The target is a lipid/polyisoprenoid-binding YceI-like domain-containing protein from Cardiobacterium, with the sequence: MNIRTTLLAAAFVSGAAIAAPVKYDIDPTHFFVQIDVPHLGFSHIPGLFKEVSGSYVYDSDTGEIKDANVVVEMTSLDTGHGERDEHLQKYLNSAKFPEATFKSTGWKDGQLSGDLTFNGQTKSITVPVSKNGEGKDPWGGYRSGFETAFTLKPADYGANIEVAPEVAIKVSGEGIQAK

The starting design is a helical minibinder of 94 residues: QSEEERRERLARLLGLNDKQLTEARIAFVRALEADIRANGGRMPEMEDAVDIMRDAVREYKRRNGIPETPEDEDGPETREAYRESIEDILEQAR

This is the structural model for those sequences.
């Protein structure tokens, strides 16, 4: 009795190495990439990129996020006004570069580093990531949620949008465990 | 004349490269917003906006150790280039 229980407990402790990181596919209907842009001091313009896809690997034993690959369809930007959306796509150069991408390169102390490609230019960024809920959902899947917020300077990527020298980015999203 | 050609002309008149021109134009936008706030939310007339841009360019050069060229920064040709640049910048916000 005790030998079998001890062996099972030891195998379970050794199983921490087999609690291999879990791959998640982004749920495109629950992954929100938001922007906030000042407008000449009169107001702020909210925007949402409505088409986001990708995947990441999350290790619940260590809290590490790795192998994050996120793709944002730049023409999916919705600021609540169709003419403004088309206008913004000109200054974002979205016809020539219809995707922005993030590929992670490292994780340290809640900070996710990676290569952000926007307007055909790639720069390394590091963003703080907050872990949200994780668990079985009522639809037969297993979900893991995260949030981040940071600022982006379009000029760093060669996008000359002088009225928006800094853009606040907020991401709130869920992944579903890959099958 | 394309927007790119207007940018290149203004950069040449001011002795700035393209990155520096972008930074100076950002400095103008920040100064314009401060002016609007200080004046009850009113947009300045174009000639006042041109003065704001000239002053923003001069301040940008001072802060970044870029040689100032006072007669070029406020000459008639440069002031016209400021007007065109301001119109282009405000078009971004339309």
């Amino acid at each position: 009795m005790n030998i079998r229980t001890t062996l099972l407990a030891a195998a379970f402790v050794s199983g921490a190495a087999i609690a291999a990181p879990v791959k998640y596919d982004i749920d495109p209907t629950h992954f929100f990439v938001q922007i906030d842009v000042p407008h000449l001091g009169f107001s702020h313009i909210p925007g949402l990129f409505k088409e986001v896809s990708g995947s990441y690997v999350y290790d619940s034993d260590t809290g590490e996020i790795k192998d994050a690959n996120v793709v944002v369809e730049m023409t999916s930007l919705d600021t609540g006004h169709g003419e403004r959306d088309e206008h913004l796509q000109k200054y974002l150069n979205s016809a020539k570069f219809p995707e922005a991408t993030f590929k992670s390169t490292g994780w340290k102390d809640g900070q996710l580093s990676g290569d952000l490609t926007f307007n055909g230019q790639t720069k390394s960024i590091t963003v703080p990531v907050s872990k949200n809920g994780e668990g079985k959902d009522p639809w037969g899947g297993y979900r893991s949620g995260f949030e981040t917020a940071f600022t982006l300077k379009p000029a760093d990527y060669g996008a000359n949008i002088e009225v928006a020298p800094e853009v606040a980015i907020k991401v709130s999203g869920e992944g579903i465990q890959a099958k | 004349q394309s927007e790119e050609e207007r940018r290149e002309r203004l950069a040449r008149l001011l002795g700035l490269n393209d990155k520096q021109l972008t930074e100076a134009r950002i400095a103008f936008v920040r100064a314009l917003e401060a002016d609007i706030r200080a004046n009850g939310g009113r947009m300045p007339e174009m000639e006042d906006a041109v003065d704001i841009m000239r002053d923003a360019v001069r301040e940008y050069k001072r802060r970044n150790g870029i040689p100032e060229t006072p007669e070029d920064e406020d000459g008639p040709e440069t002031r016209e280039a400021y007007r065109e640049s301001i119109e282009d910048i405000l078009e971004q916000a339309r």

Much of the site lies along a target loop running from Asn160 to Pro165. Its acidic Glu162 forms salt bridges with binder Arg7 and Arg25, while binder Ile26 and Val29 lie against the same loop. Binder Gln92 reaches this loop and target Tyr91, and other binder residues meet target His39, Leu40, Phe42 and His87. All structures and binding effects described here are computed predictions, not measurements. Each candidate is made from and compared with the reference, the best design so far.

The first candidate, p.Arg7Lys + p.Arg25Gln, is predicted to bind far worse than the starting design. The arginines, on binder helices 1 and 2, both pair with target Glu162, and without them the binder cannot be placed reliably. Lysine keeps the charge but lacks the broad guanidinium group, and glutamine is neutral. Weaker pairing with the glutamate is a likely cause, although the two changes cannot be judged separately.

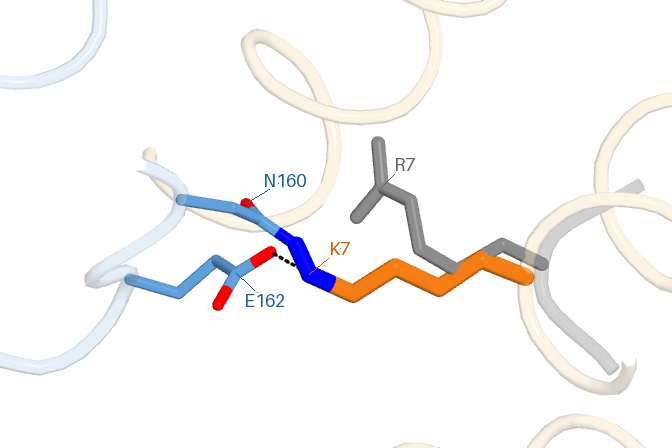
Binder p.Arg7Lys is shown with the old side chain in gray, the new one in orange, and target Asn160 and Glu162 in blue. Dashes in these pictures mark polar contacts in a single prediction; the text counts only contacts that most of the models share.

On its own, p.Arg7Asn is expected to reduce affinity. No dependable bound arrangement emerges, even with binder Arg25 still present. Asparagine is short and uncharged, so it cannot replace the salt bridge to target Glu162, and the remaining arginine apparently does not compensate.

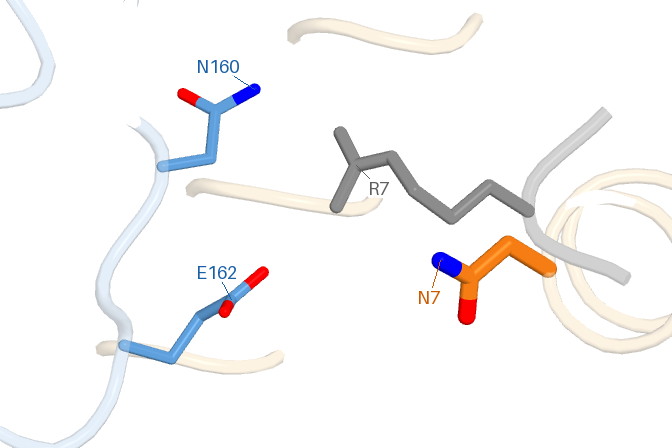
Binder p.Arg7Asn appears beside target Asn160 and Glu162.

With p.Glu73Asp, predicted affinity is essentially unchanged. This position on helix 4 makes no lasting contact with the target, whichever acid occupies it. The starting design remains the reference.

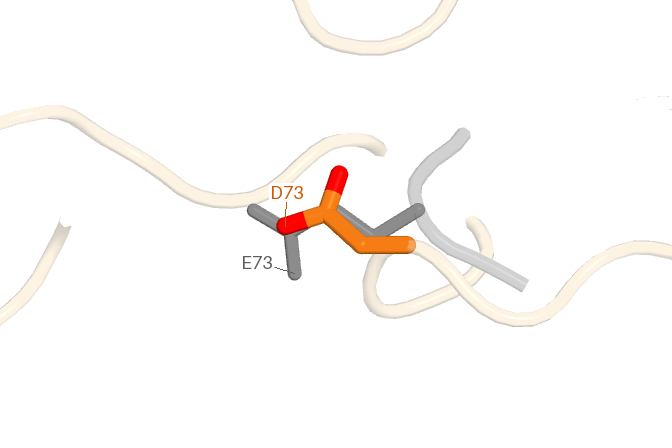
Binder p.Glu73Asp is shown, with no target residue near enough to draw.

The candidate p.Asp18Glu is predicted to bind about as well as the reference. On helix 2, the aspartate only grazes target Asn160, whereas the longer glutamate forms a hydrogen bond with it. That bond may do little more than replace one with water, and the change is not kept.

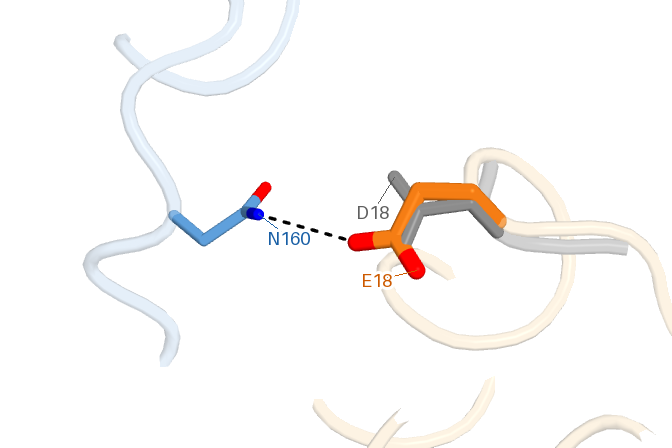
Binder p.Asp18Glu is drawn with target Asn160.

Predicted affinity is lower for p.Glu33Arg + p.Arg37Ala, both on helix 2. In the reference, binder Glu33 rests against target Leu40, while Arg37 has no persistent partner on the target. The candidate's position on the target is uncertain, so its contacts cannot show whether the charge reversal, the alanine or both are responsible.

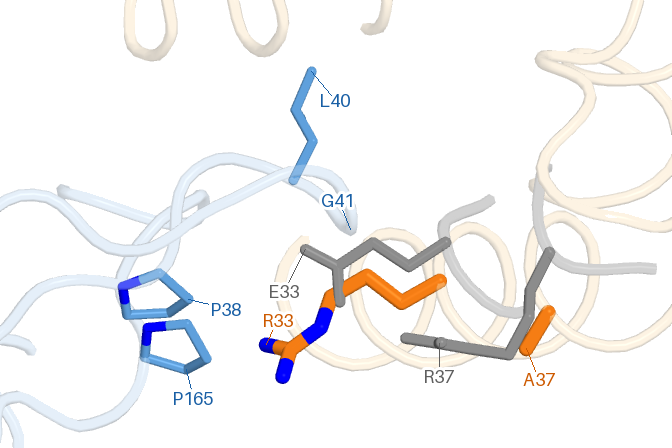
Binder p.Glu33Arg + p.Arg37Ala is shown with target Pro38, Leu40, Gly41 and Pro165.

The change p.Gln92Glu is predicted to diminish binding sharply. From helix 5, the glutamine nestles against target Tyr91, Ile161 and Val163, and hydrogen-bonds to Glu162 and to the backbone of Asn160, Glu162 and Val163. Glutamate has nearly the same shape, yet gives no convincing complex. It probably suffers both from losing the amide's ability to donate hydrogen bonds and from bringing a negative charge close to target Glu162.

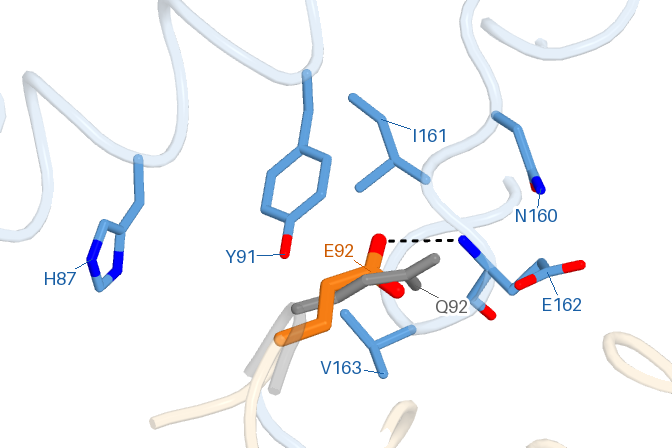
Binder p.Gln92Glu is seen among target His87, Tyr91 and Asn160 through Val163.

Little difference in affinity is expected from p.Arg30Gln. The arginine, on helix 2, only brushes target Pro165, and the glutamine makes no sustained contact. This marginal touch seems dispensable, and the reference stays as it is.

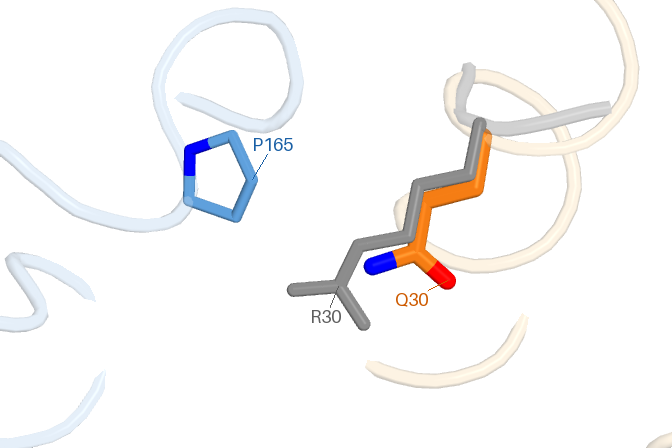
Binder p.Arg30Gln appears with target Pro165.

The candidate p.Thr22Tyr is predicted to bind better and becomes the reference. Threonine at this helix 2 position offers a hydrogen bond to target Asn160; tyrosine instead lies across target Ala155, Asn160 and Glu162. The broader surface covered by the ring plausibly outweighs both the lost hydrogen bond and a contact lost elsewhere, between binder Ala93 and target Val163.

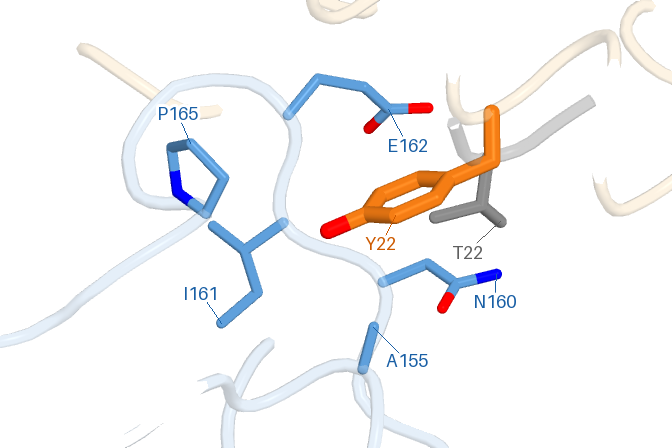
Binder p.Thr22Tyr is shown with target Ala155, Asn160, Ile161, Glu162 and Pro165.

Against this new reference, predicted affinity is far lower for p.Tyr22Glu + p.Pro76Glu, and no trustworthy binding geometry is found. The first change removes the ring and puts an acid near target Glu162, which could repel it. Binder Pro76, on helix 5, has no stable contact with the target, but replacing it could affect the binder's own structure, so the cause remains open.

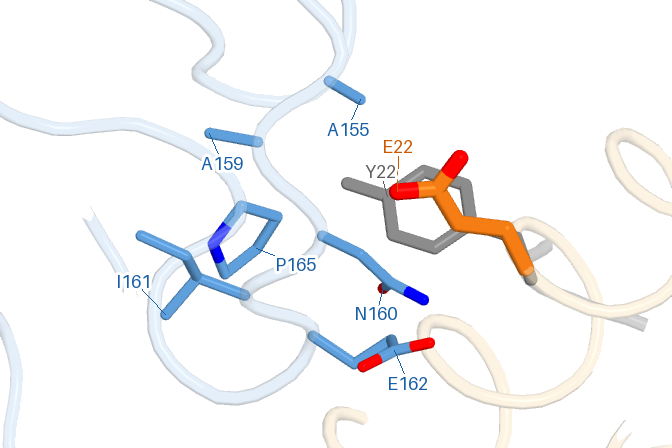
Binder p.Tyr22Glu is drawn near target Ala155, Asn160, Glu162 and Pro165.

The change p.Glu91Asn leaves predicted binding about the same and is not retained. This helix 5 residue stops leaning on target His87 but keeps its backbone hydrogen bond to it. Such a bond need not depend on the side chain, which may explain the tolerance.

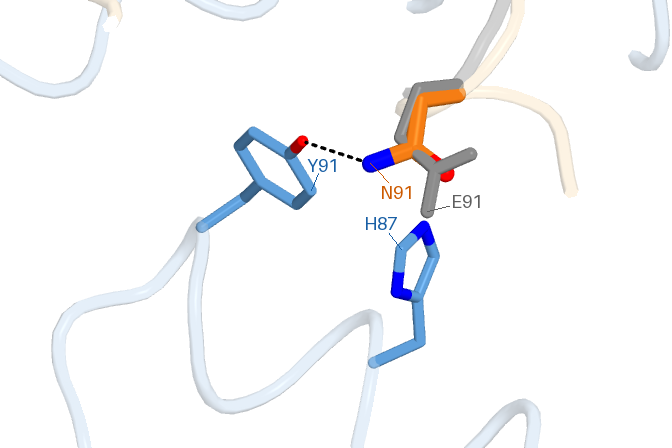
Binder p.Glu91Asn appears beside target His87 and Tyr91.

Together, p.Ala93Leu + p.Arg94Gln are expected to enhance affinity, and both are carried forward. At the end of helix 5, alanine touches target Leu40 and makes a backbone hydrogen bond to His39. Leucine reaches into a largely hydrophobic pocket formed by target Val37, His39, Ile45, Arg84, Leu88 and Val163, with a backbone hydrogen bond to Arg84. The binder's terminal residue exchanges a glancing contact with target His87 for a backbone hydrogen bond to His81. Farther off, binder Glu3 now engages target Lys90 and Tyr91. Burial of the leucine is an attractive explanation, but neither change is tested alone.

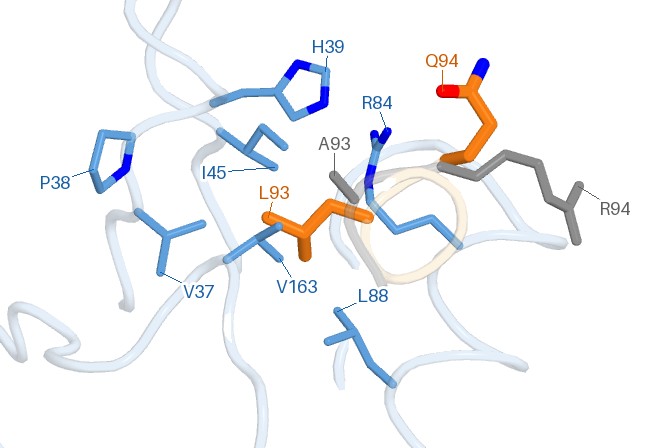
Binder p.Ala93Leu + p.Arg94Gln is shown with target Val37, His39, Ile45, Arg84, Leu88 and Val163.

With p.Gln92Ile, the binder is predicted to bind worse. Isoleucine preserves packing against target Tyr91 and Val163, but gives up the contact with Ile161 and the hydrogen bonds to the loop. Nonpolar contact alone appears to be a poor substitute where the target presents polar backbone groups.

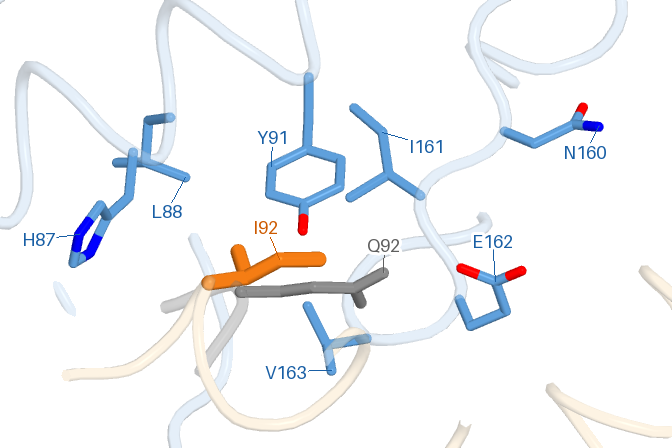
Binder p.Gln92Ile is seen among target His87, Leu88, Tyr91 and Asn160 through Val163.

The change p.Glu3Phe is predicted to boost binding and joins the reference. On helix 1, the glutamate makes a salt bridge to target Lys90 and both touches and hydrogen-bonds to Tyr91. Phenylalanine lies against both residues, as suits an aromatic ring meeting another ring and the hydrocarbon stem of a lysine. Their polar groups find new partners: binder Glu91 pairs with Lys90 and hydrogen-bonds to Tyr91, which also bonds to the backbone of binder Asp88. The benefit may come from this whole rearrangement.

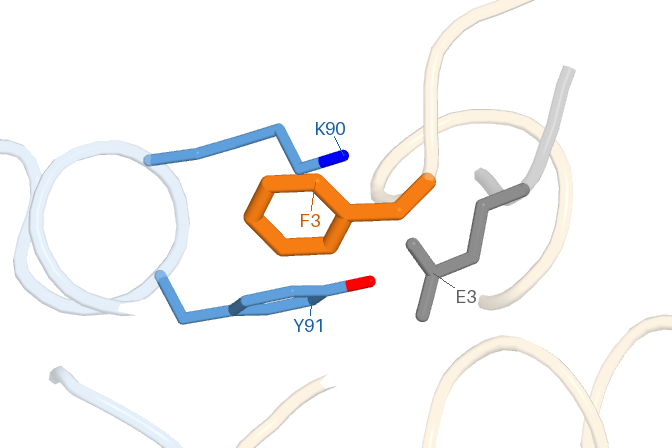
Binder p.Glu3Phe is drawn with target Lys90 and Tyr91.

Predicted affinity holds steady for p.Ile26Val + p.Pro70Glu, and neither change is adopted. On helix 2, valine meets target Glu162 and Pro165 as isoleucine does, while position 70, on helix 4, has no regular target contact before or after. Binder Arg30 settles against target Pro165, without evident net benefit.

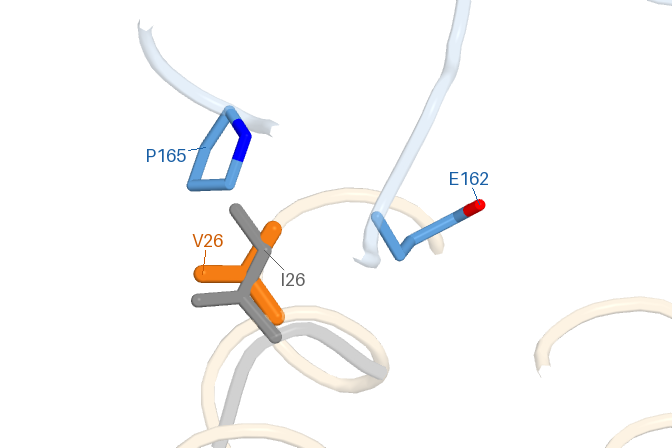
Binder p.Ile26Val appears beside target Glu162 and Pro165.

The change p.Gln92Arg is expected to reduce affinity greatly. Arginine gains a salt bridge to target Glu162 and keeps contact with Tyr91, Ile161 and the Asn160 backbone. However, it loses the packing against Val163 and the hydrogen bonds to the backbone of Glu162 and Val163. Binder Phe3 also parts from target Lys90, and binder Glu91 loses its polar links to Lys90 and Tyr91. Complementary charge apparently cannot make up for a side chain too long for the site.

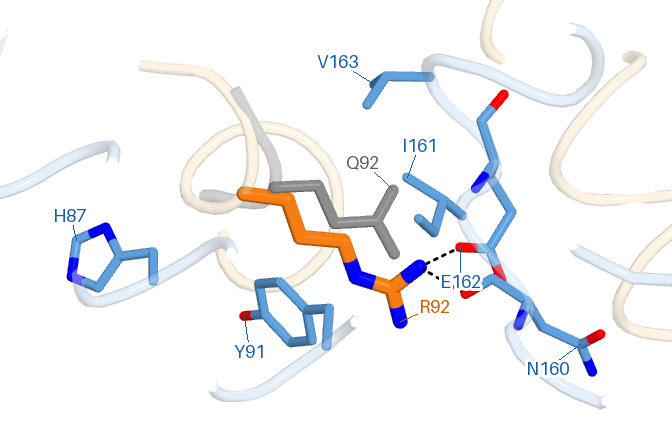
Binder p.Gln92Arg is shown among target His87, Tyr91 and Asn160 through Val163.

The candidate p.Tyr22Thr + p.Leu93Met is predicted to bind far worse. Threonine touches and hydrogen-bonds to target Asn160 but no longer covers Ala155 or Glu162. Methionine lies against target Leu40 and Val163, with a backbone hydrogen bond to His39, and misses the leucine's contacts with Val37, Ile45 and Leu88. Elsewhere, binder Leu90 leaves target Leu40 and binder Arg6 approaches the like-charged target Lys90, although binder Gln94 gains a backbone hydrogen bond to target Arg84. The earlier comparison at position 22 suggests that losing tyrosine contributes; methionine's share is unknown.

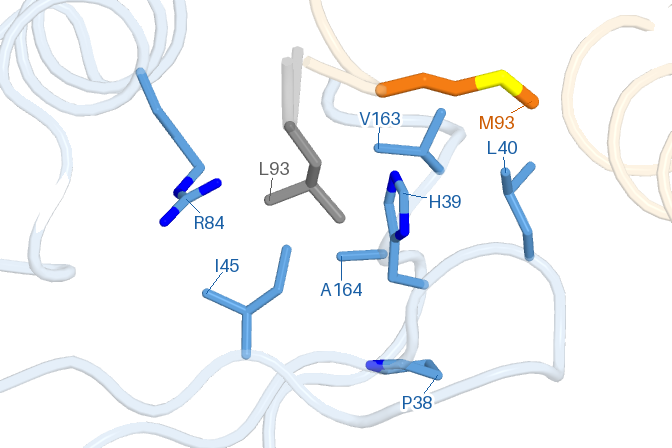
Binder p.Leu93Met is drawn with target His39, Leu40, Ile45, Arg84 and Val163.

Taken alone, p.Ile26Val has no appreciable effect on predicted affinity. Contact with target Glu162 and Pro165 again survives, suggesting that isoleucine's extra carbon adds little. The reference keeps isoleucine.

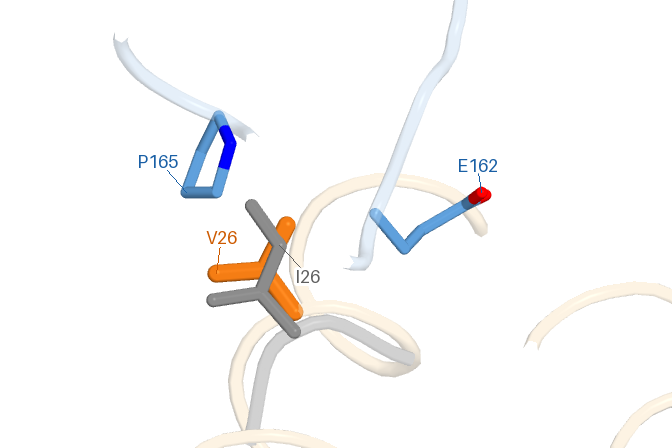
Binder p.Ile26Val is shown with target Glu162 and Pro165.

The candidate p.Glu8Arg is expected to bind much as the reference does, and is set aside. Although position 8 adjoins Arg7 on helix 1, neither glutamate nor arginine there engages the target consistently, which probably explains why reversing the charge matters so little.

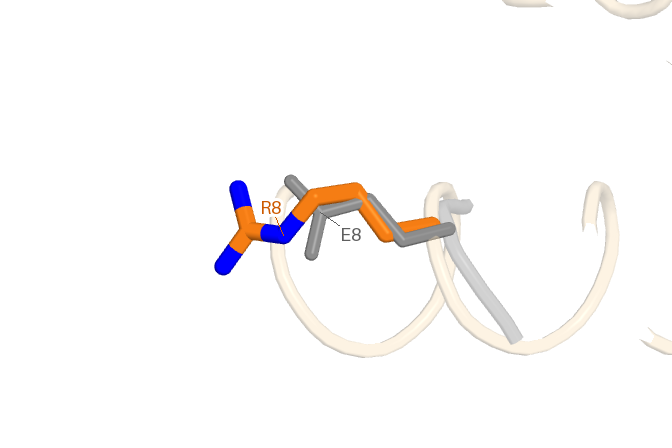
Binder p.Glu8Arg is shown, with no target residue within drawing distance.

The best design overall carries p.Glu3Phe + p.Thr22Tyr + p.Ala93Leu + p.Arg94Gln. It is predicted to bind far better than the starting design, and its interface is modelled with confidence. Its sequence is: QSFEERRERLARLLGLNDKQLYEARIAFVRALEADIRANGGRMPEMEDAVDIMRDAVREYKRRNGIPETPEDEDGPETREAYRESIEDILEQLQ

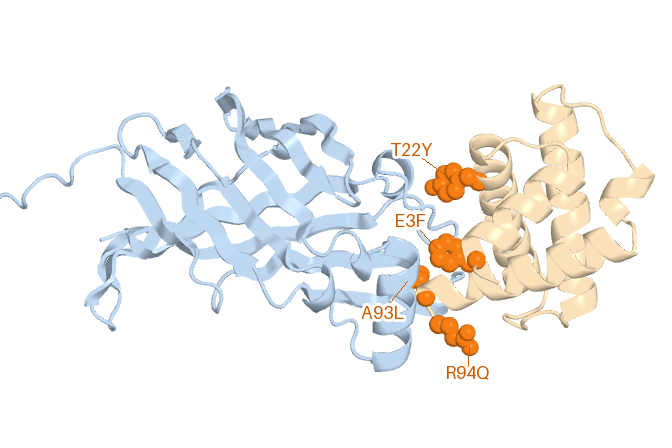
The whole final complex is shown with the target in pale blue, the binder in pale orange, and side chains that differ from the start as orange spheres.

The predictions favor a binder that surrounds target Glu162 and its loop. Arginines at binder positions 7 and 25 supply the opposite charge, and glutamine at 92 supplies a neutral amide able to bond with the loop's backbone. Tyrosine at 22 covers the neighboring surface, with aliphatic residues at 26 and 29 alongside; either isoleucine or valine serves at 26. Beyond the loop, the predictions favor phenylalanine at 3 against target Lys90 and Tyr91, and leucine at 93, introduced together with glutamine at 94, in the pocket lined by target Val37, Ile45 and Leu88.

They disfavor giving up the arginine pairing, placing acids close to target Glu162, and replacing binder Gln92 with a charged or purely nonpolar side chain. The combined changes at 33 and 37, and at 22 and 93, are also best avoided. Changes tried at peripheral or noncontacting positions such as 8, 18, 30 and 73 leave predicted affinity much the same. Throughout, a new hydrogen bond or salt bridge is no assurance of better predicted binding: the favored designs add close packing while preserving the polar network around the target loop.